# Tuning an antibody against a GIY-YIG domain protein

One arginine, set in a helix of the target, touches all three heavy-chain binding loops of our starting antibody Fv. The target is a GIY-YIG domain-containing protein from Burkholderiales. Every structure and binding outcome here is computed rather than measured.

Target sequence: MEFHLDANGTDGTRPLLYMWEIHDAQTGELRGRYVGKAVRGSRRPRNHYARNVRRLLASLPYRKCNPDGFRKVHRALATAVLKGDRITLTLLRNVGAEEDINEAERATIEATGCTLNG

Starting antibody: VH: QVQLVESGGGVVRPGRSLRLSCAASGFIVLEEGMNWVRQAPGKGLEWVAYISPFSARIYYRDSVKGRFTISRDDSKNTLYLQMNSLRTEDTAVYYCARMHVIELDEDVGIQIMDVWGLGTTVTVSS VL: DIVMTQSPLSLSVTPGEPASISCRSSQSLVDDDGLNLLDWYLQKPGHSPQLLIYLASKRFSGVPDRFSGSGSGTEYTLKISRVEAEDVGVYYCMQSLKHPLTFGQGTKLEIK

A model of the two together, with the target as the first chain:
């Protein structure tokens, strides 16, 4: 899965919030947005989604006992790959030690109007 | 806003064929599991066929295997049921239904039939 | 195939009174994650089915809280605390543990 990374000045080794966006290849219209958290830095979001999209497009199961359980964001990213849509990963900001990362994630999902959190 | 509309039902003789369509709006059919479920006159619900997201897995009830084919056309966002060698026991209202993934807090997903179409009637009689 | 058996098959209820519908499966509906893969549907007269309850006990979006589900393994119950006129129809349980997906026979609920 090809995507554009915008690190946005964040420290990729510290806890952070991140955002996936999908824009239509022809019109540039926003087709979907997902916000997530990375407690251990940016390596997981950079690798986790690409791996699941490859598995999904290769007809491999999500899990042995739940083969069709790929998440909405995985399915939307897979469709974007098939259509050639623009995929971007933005590292939104670091989350400090005194801030609850789960609450920060929830607030950011609401503030950005995410359609793929689900 | 999420909607499914079936079409293609009709009255046919045994041994003939019909193709049912299920037009979807408000979501991408390719990204969802989809079912066909039927209901004979005065009877209960009966599952017929399933197609997984991205068409990786397809299942049929035994009584229709080899006669029915579930498929989808991504460019038209439409699910199909090709029904060949129709029998009188295939007489029913046919519903399409979305087999949607609900994501649980524990990162465990389950599939549910959350959206159903209005149904299309198939009558097979001599 | 997993056989789903509902009782009663018909139920006549005075408005405002409770109703209870049982569903029994020929084998356990518990998956590898410990989840009970049992759903409840309502089909109102002249309409397509609609989801009420999933995972045995979770209400689907927009379903009134007078509907509740319980049970585990092979025995499940749908309860309506106070039946309203709009609750008329046929109730189906369904298992989603194994293909073929299978429904109970249906329970017709009517108002006295």

Binder residues carry a VH or VL label, and unlabelled residue numbers belong to the target. Numbering is sequential along each chain, not by an antibody scheme.

That arginine is Arg75, and VH Glu31, VH Glu32, VH Pro53, VH Phe54 and VH Val101 gather around it. Beside its helix, a target loop from Ser59 to Arg71 offers backbone groups and charges of both signs. Each candidate is made from, and compared with, the baseline: the best design so far.

1. In silico, VH p.Gln111Lys should leave affinity about the same. The glutamine in CDR-H3 only grazes Asp68, and lysine grazes Asn66 and Asp68. The new positive charge forms no salt bridge, which may be why it adds nothing. The baseline stays.

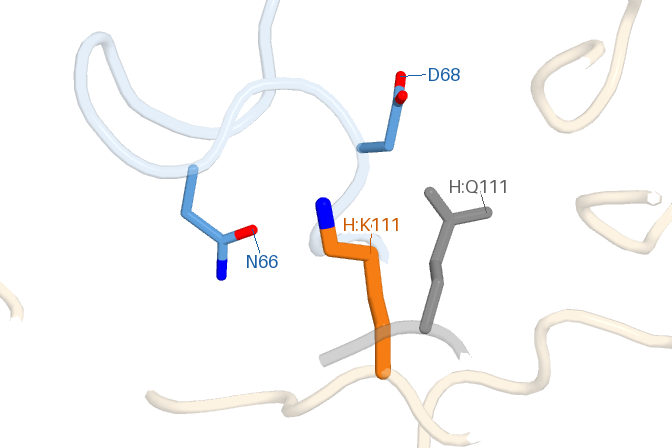
VH p.Gln111Lys near Asn66 and Asp68, with the old side chain gray, the new one orange and target residues blue. The close-ups each come from a single predicted structure, whose polar contacts are dashed; the description keeps to bonds found in a majority of the models.

2. VH p.Phe54Leu/p.Arg57Phe/p.Glu103Asp is predicted to be a far worse binder than the baseline. Originally, the phenylalanine lies against Leu56, Arg75, Ala78 and Leu82, the arginine pairs with Asp68, and the glutamate pairs with Arg71. The variant cannot be placed reliably on the target, and no single replacement can be blamed.

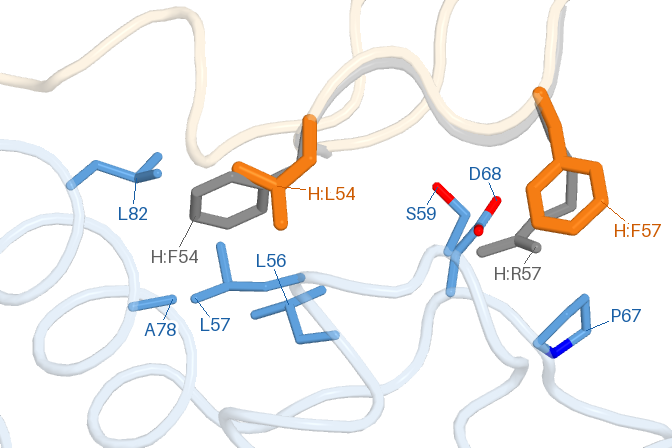
VH p.Phe54Leu/p.Arg57Phe overlaid on the baseline pose, near Leu56, Asp68 and Leu82.

3. For VH p.Val108Gln, the computed consequence is a gain in binding. Valine brushes Arg63, while glutamine brushes Tyr62 too. Such faint contacts explain little, though a polar amide may suit this edge of the interface. This becomes the baseline.

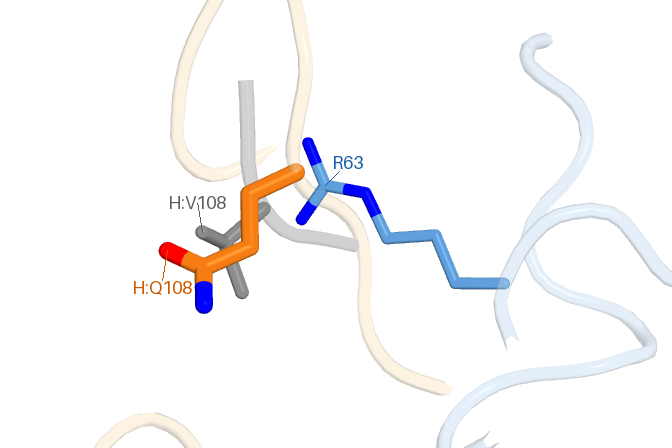
VH p.Val108Gln beside Arg63.

4. With VH p.Pro53Tyr, the modelled grip is far looser than before. The CDR-H2 proline rests against Asp68 and Arg75. Tyrosine also reaches Leu56 and Phe70 and hydrogen-bonds to the backbone from Asp68 to Phe70. Extra contacts need not mean a better fit: the ring may crowd this spot.

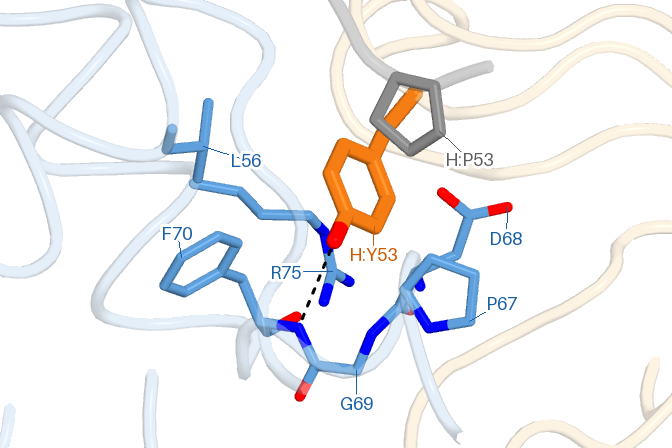
VH p.Pro53Tyr among Leu56, Asp68, Phe70 and Arg75.

5. The VH p.Arg57Gln form is expected to grip far less tightly. Arginine makes a salt bridge with Asp68 and hydrogen-bonds to the backbone of Ser59 and Pro67. The shorter, neutral glutamine keeps no lasting contact, suggesting that this loop calls for reach and positive charge.

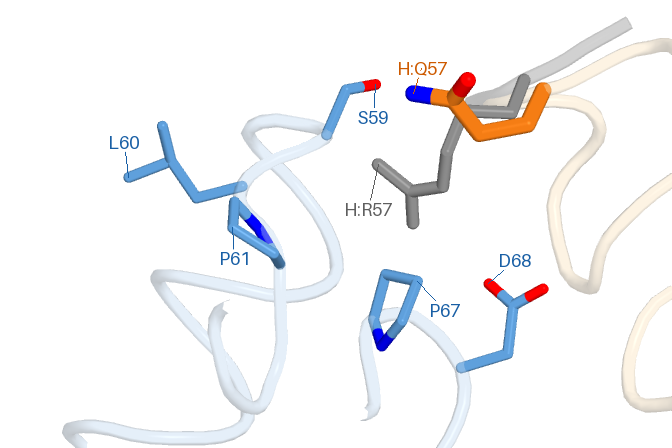
VH p.Arg57Gln near Ser59, Pro67 and Asp68.

6. When VH p.Leu30Phe/p.Pro53Ile/p.Ala56Tyr enters the baseline, predicted binding declines sharply. Phenylalanine, like leucine, only skims Leu82. Isoleucine adds contacts with Leu56 and Phe70, and tyrosine extends beyond alanine's Ser59 contact to bond with the backbone of Leu56 and Leu57. Meanwhile, VH Arg57 loses its packing against Asp68. Crowding is plausible, but the three effects cannot be separated.

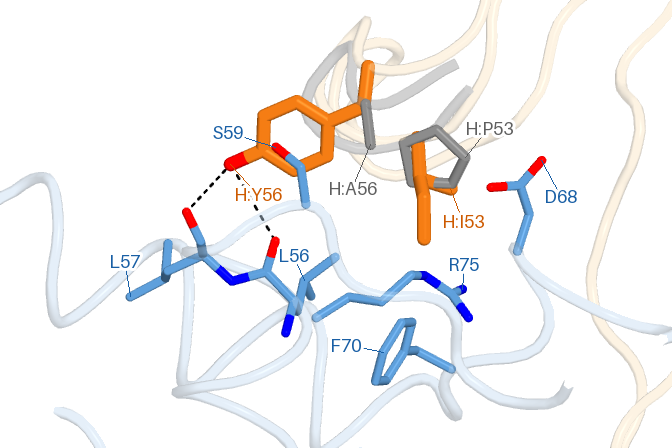
VH p.Pro53Ile/p.Ala56Tyr near Leu56, Ser59 and Phe70.

7. In silico, VH p.Gln108Leu should lower affinity. Light touches on Tyr62 and Arg63 give way to equally light ones on Arg63 and Asn66, and VH Glu103 loses its hydrogen bond to the Lys72 backbone. A hydrophobic side chain probably finds little to bury itself against here.

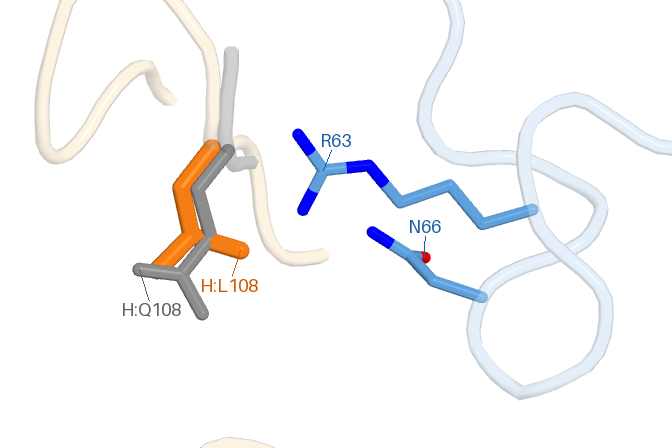
VH p.Gln108Leu beside Arg63 and Asn66.

8. VH p.Gln108Trp is predicted to be a worse binder than the baseline. Tryptophan lies against Arg63, which glutamine only brushes, but the bond from VH Glu103 to Lys72 disappears again. Polarity seems more useful than bulk here, and glutamine stays.

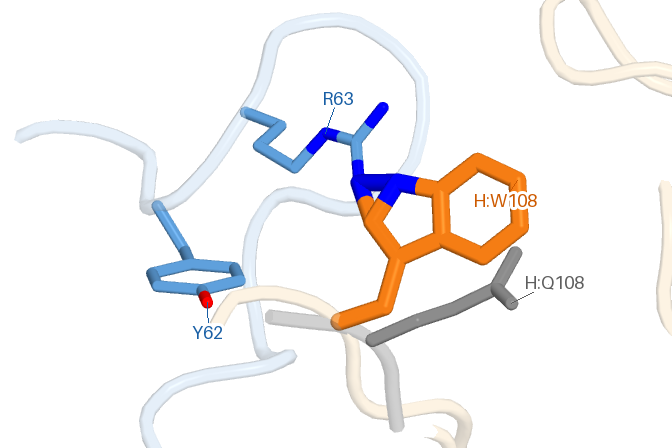
VH p.Gln108Trp beside Tyr62 and Arg63.

9. For VH p.Glu103Val, the computed result is a large loss. Valine still sits against Arg71 and Gly118, but it cannot make glutamate's salt bridge to Arg71 or its hydrogen bond to the Lys72 backbone. VH Glu106 also loses a salt bridge with Lys37. Packing alone appears insufficient at this position.

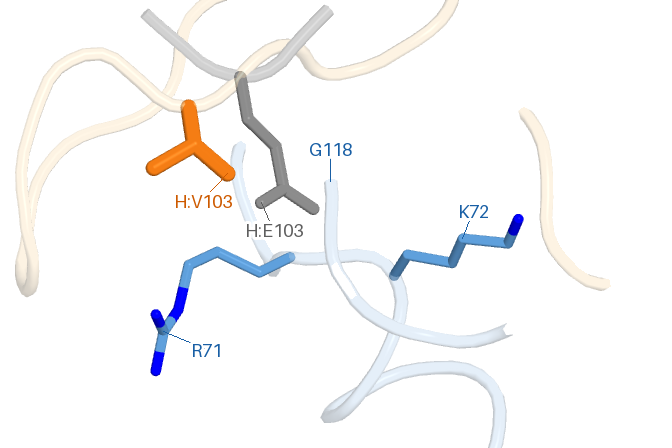
VH p.Glu103Val with Arg71, Lys72 and Gly118.

10. With VH p.Pro53Ser, the modelled grip is about as tight as before. Serine trades proline's packing on Asp68 and Arg75 for glancing contact with Leu56 and Arg75. Set beside the tyrosine result, this suggests that staying small matters more than the ring itself. The bond from VH Glu103 to Lys72 vanishes here too, so its loss alone is a poor explanation for other declines. Proline stays.

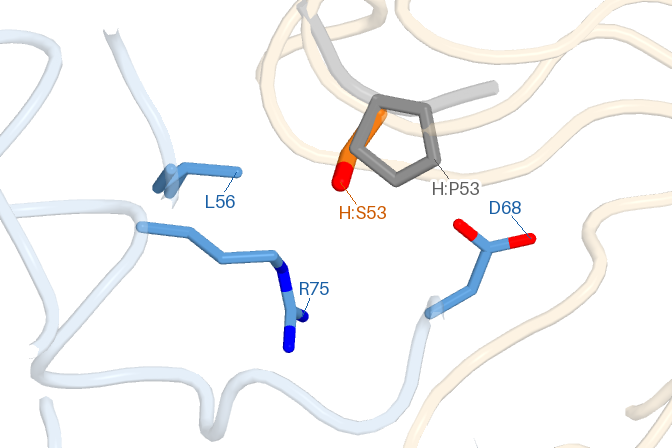
VH p.Pro53Ser near Leu56, Asp68 and Arg75.

11. The VH p.Glu31Trp form is expected to hold the target far less tightly. Tryptophan preserves the hydrogen bonds to Arg75 and Thr79 and spreads over Lys72, Ala76 and Thr79. However, it removes a negative charge beside a basic helix, and both VH Arg57 and VH Glu103 lose a contact. Charge, bulk or both may be responsible.

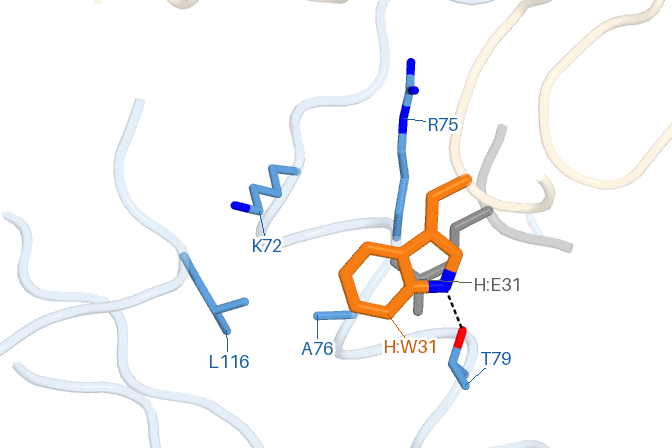
VH p.Glu31Trp with Lys72, Arg75, Ala76 and Thr79.

12. When VH p.Glu32Val/p.Tyr50His/p.Arg57Tyr is introduced, predicted binding falls steeply. In the baseline, the glutamate pairs with Arg75, while the tyrosine and arginine both hold Asp68. No trustworthy pose emerges for the variant. Losing complementary charges is a plausible cause, though the individual costs are unknown.

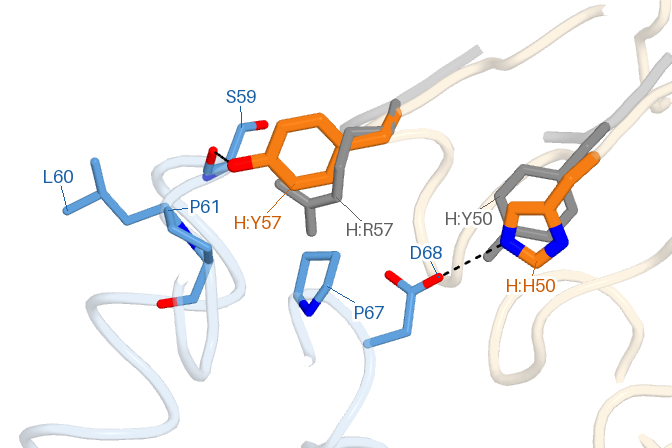
VH p.Tyr50His/p.Arg57Tyr near Ser59, Pro67 and Asp68.

13. In silico, VH p.Val101Leu should raise affinity. Valine in CDR-H3 contacts Gly69 and Arg75, whereas leucine in this model rests on Gly69 alone. The contacts do not explain the gain, although a longer hydrophobic side chain might better fill the space beside a glycine. This is the new baseline.

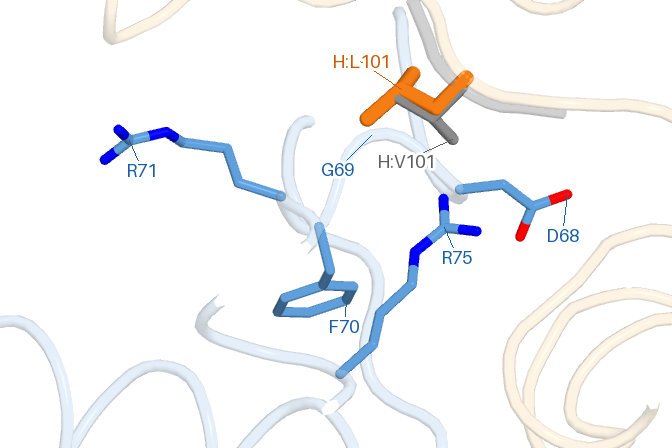
VH p.Val101Leu near Gly69, Phe70 and Arg75.

14. VH p.Leu30Glu is predicted to be a far worse binder than the baseline. Leucine hardly reaches Thr79 and Leu82, yet the glutamate variant has no dependable pose. Direct contacts cannot account for this; perhaps leucine supports the shape of CDR-H1 in a way a charged residue cannot.

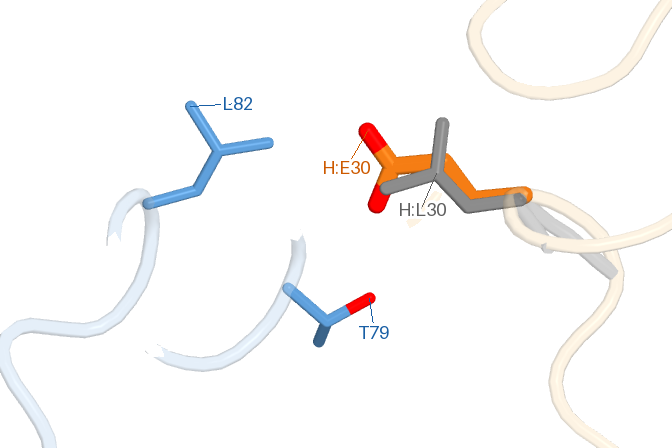
VH p.Leu30Glu overlaid on the baseline pose, near Thr79 and Leu82.

15. For VH p.Glu103Arg, the computed effect is a loss of binding. Contact with Arg71 and Gly118 survives, but the salt bridge gives way to a positive charge beside Arg71, and VH Glu106 loses its pairing with Arg44. Repulsion probably contributes, though charge cannot be the whole story, since neutral valine costs more against its own baseline.

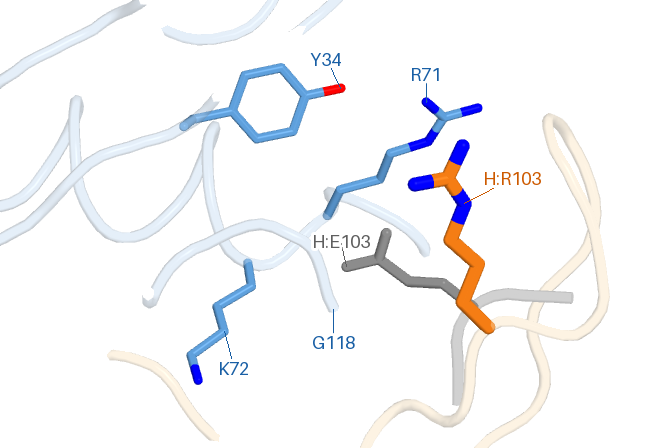
VH p.Glu103Arg with Arg71, Lys72 and Gly118.

16. With VH p.Asp107Tyr/p.Gln108Val and VL p.Asp31Asn, the modelled grip is tighter than before. Tyrosine keeps the backbone hydrogen bond to Arg63 and adds packing against Tyr62 and Arg63, both good partners for an aromatic ring. The restored valine, like glutamine, only grazes Arg63, and neither VL residue makes lasting target contact. The new packing is a plausible explanation, but no replacement is isolated. All three enter the baseline.

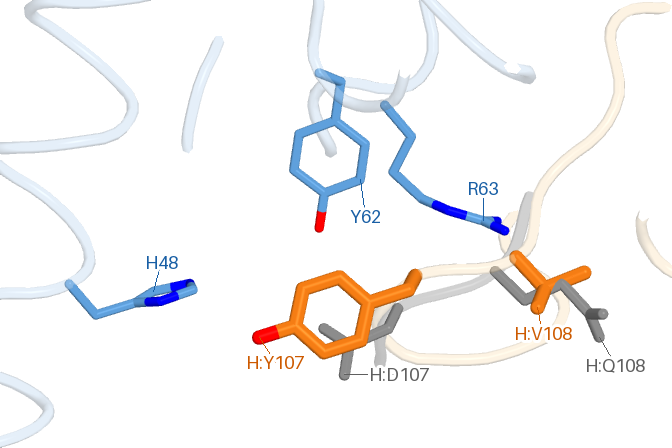
VH p.Asp107Tyr/p.Gln108Val near His48, Tyr62 and Arg63.

17. The VH p.Leu30Ile form is expected to grip about as tightly as the baseline. Both isomers skim Thr79 and Leu82, and VH Phe54 loses contact with Leu57 at no evident cost. Keeping a similar hydrophobic side chain seems sufficient. Leucine stays.

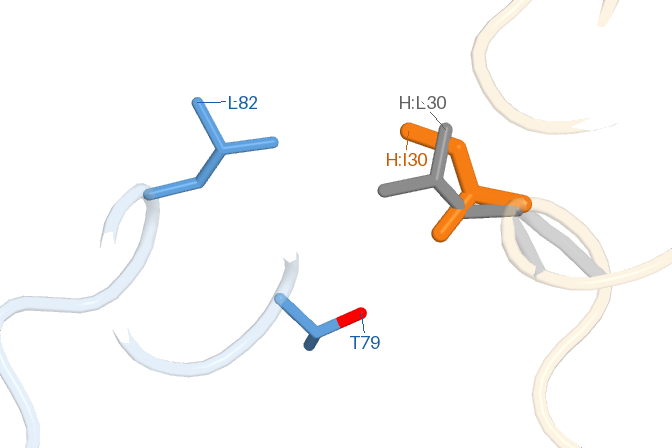
VH p.Leu30Ile beside Thr79 and Leu82.

The best design overall is candidate 16, predicted to bind far better than the start and with a confidently modelled interface. It carries VH p.Val101Leu/p.Asp107Tyr and VL p.Asp31Asn, with VH position 108 back at its original valine.

Final antibody: VH: QVQLVESGGGVVRPGRSLRLSCAASGFIVLEEGMNWVRQAPGKGLEWVAYISPFSARIYYRDSVKGRFTISRDDSKNTLYLQMNSLRTEDTAVYYCARMHLIELDEYVGIQIMDVWGLGTTVTVSS VL: DIVMTQSPLSLSVTPGEPASISCRSSQSLVNDDGLNLLDWYLQKPGHSPQLLIYLASKRFSGVPDRFSGSGSGTEYTLKISRVEAEDVGVYYCMQSLKHPLTFGQGTKLEIK

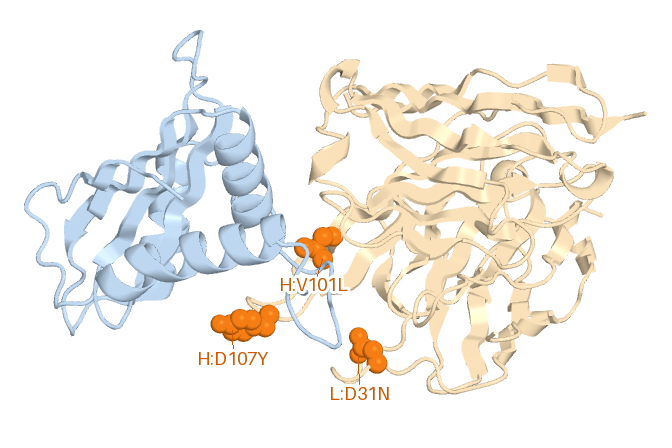
The final complex, with the target pale blue, the binder pale orange and side chains that differ from the start as orange spheres.

So what does this target want? Around the Arg75 helix, the predictions favor acidic VH Glu31 and retain aromatic VH Phe54 against Leu56, Leu57, Ala78 and Leu82. At Asp68, they favor long, positive VH Arg57, accompanied by a hydrogen bond from VH Tyr50. In CDR-H3, they favor VH Leu101 over Gly69, acidic VH Glu103 beside Arg71 and Lys72, and probably aromatic VH Tyr107 against Tyr62 and Arg63. In the final model, VH Glu106 and VL Asp33 supply salt bridges to Arg44 and Arg63, respectively.

The predictions also favor a small residue at VH 53 and an aliphatic one at VH 30. At VH 108, single replacements favor glutamine, although the best design carries valine. They argue against large rings at VH 31 or VH 53, an acid at VH 30, and giving up the charge at VH 57 or VH 103. On this surface, a bulkier side chain that touches more of the target often comes with weaker predicted binding.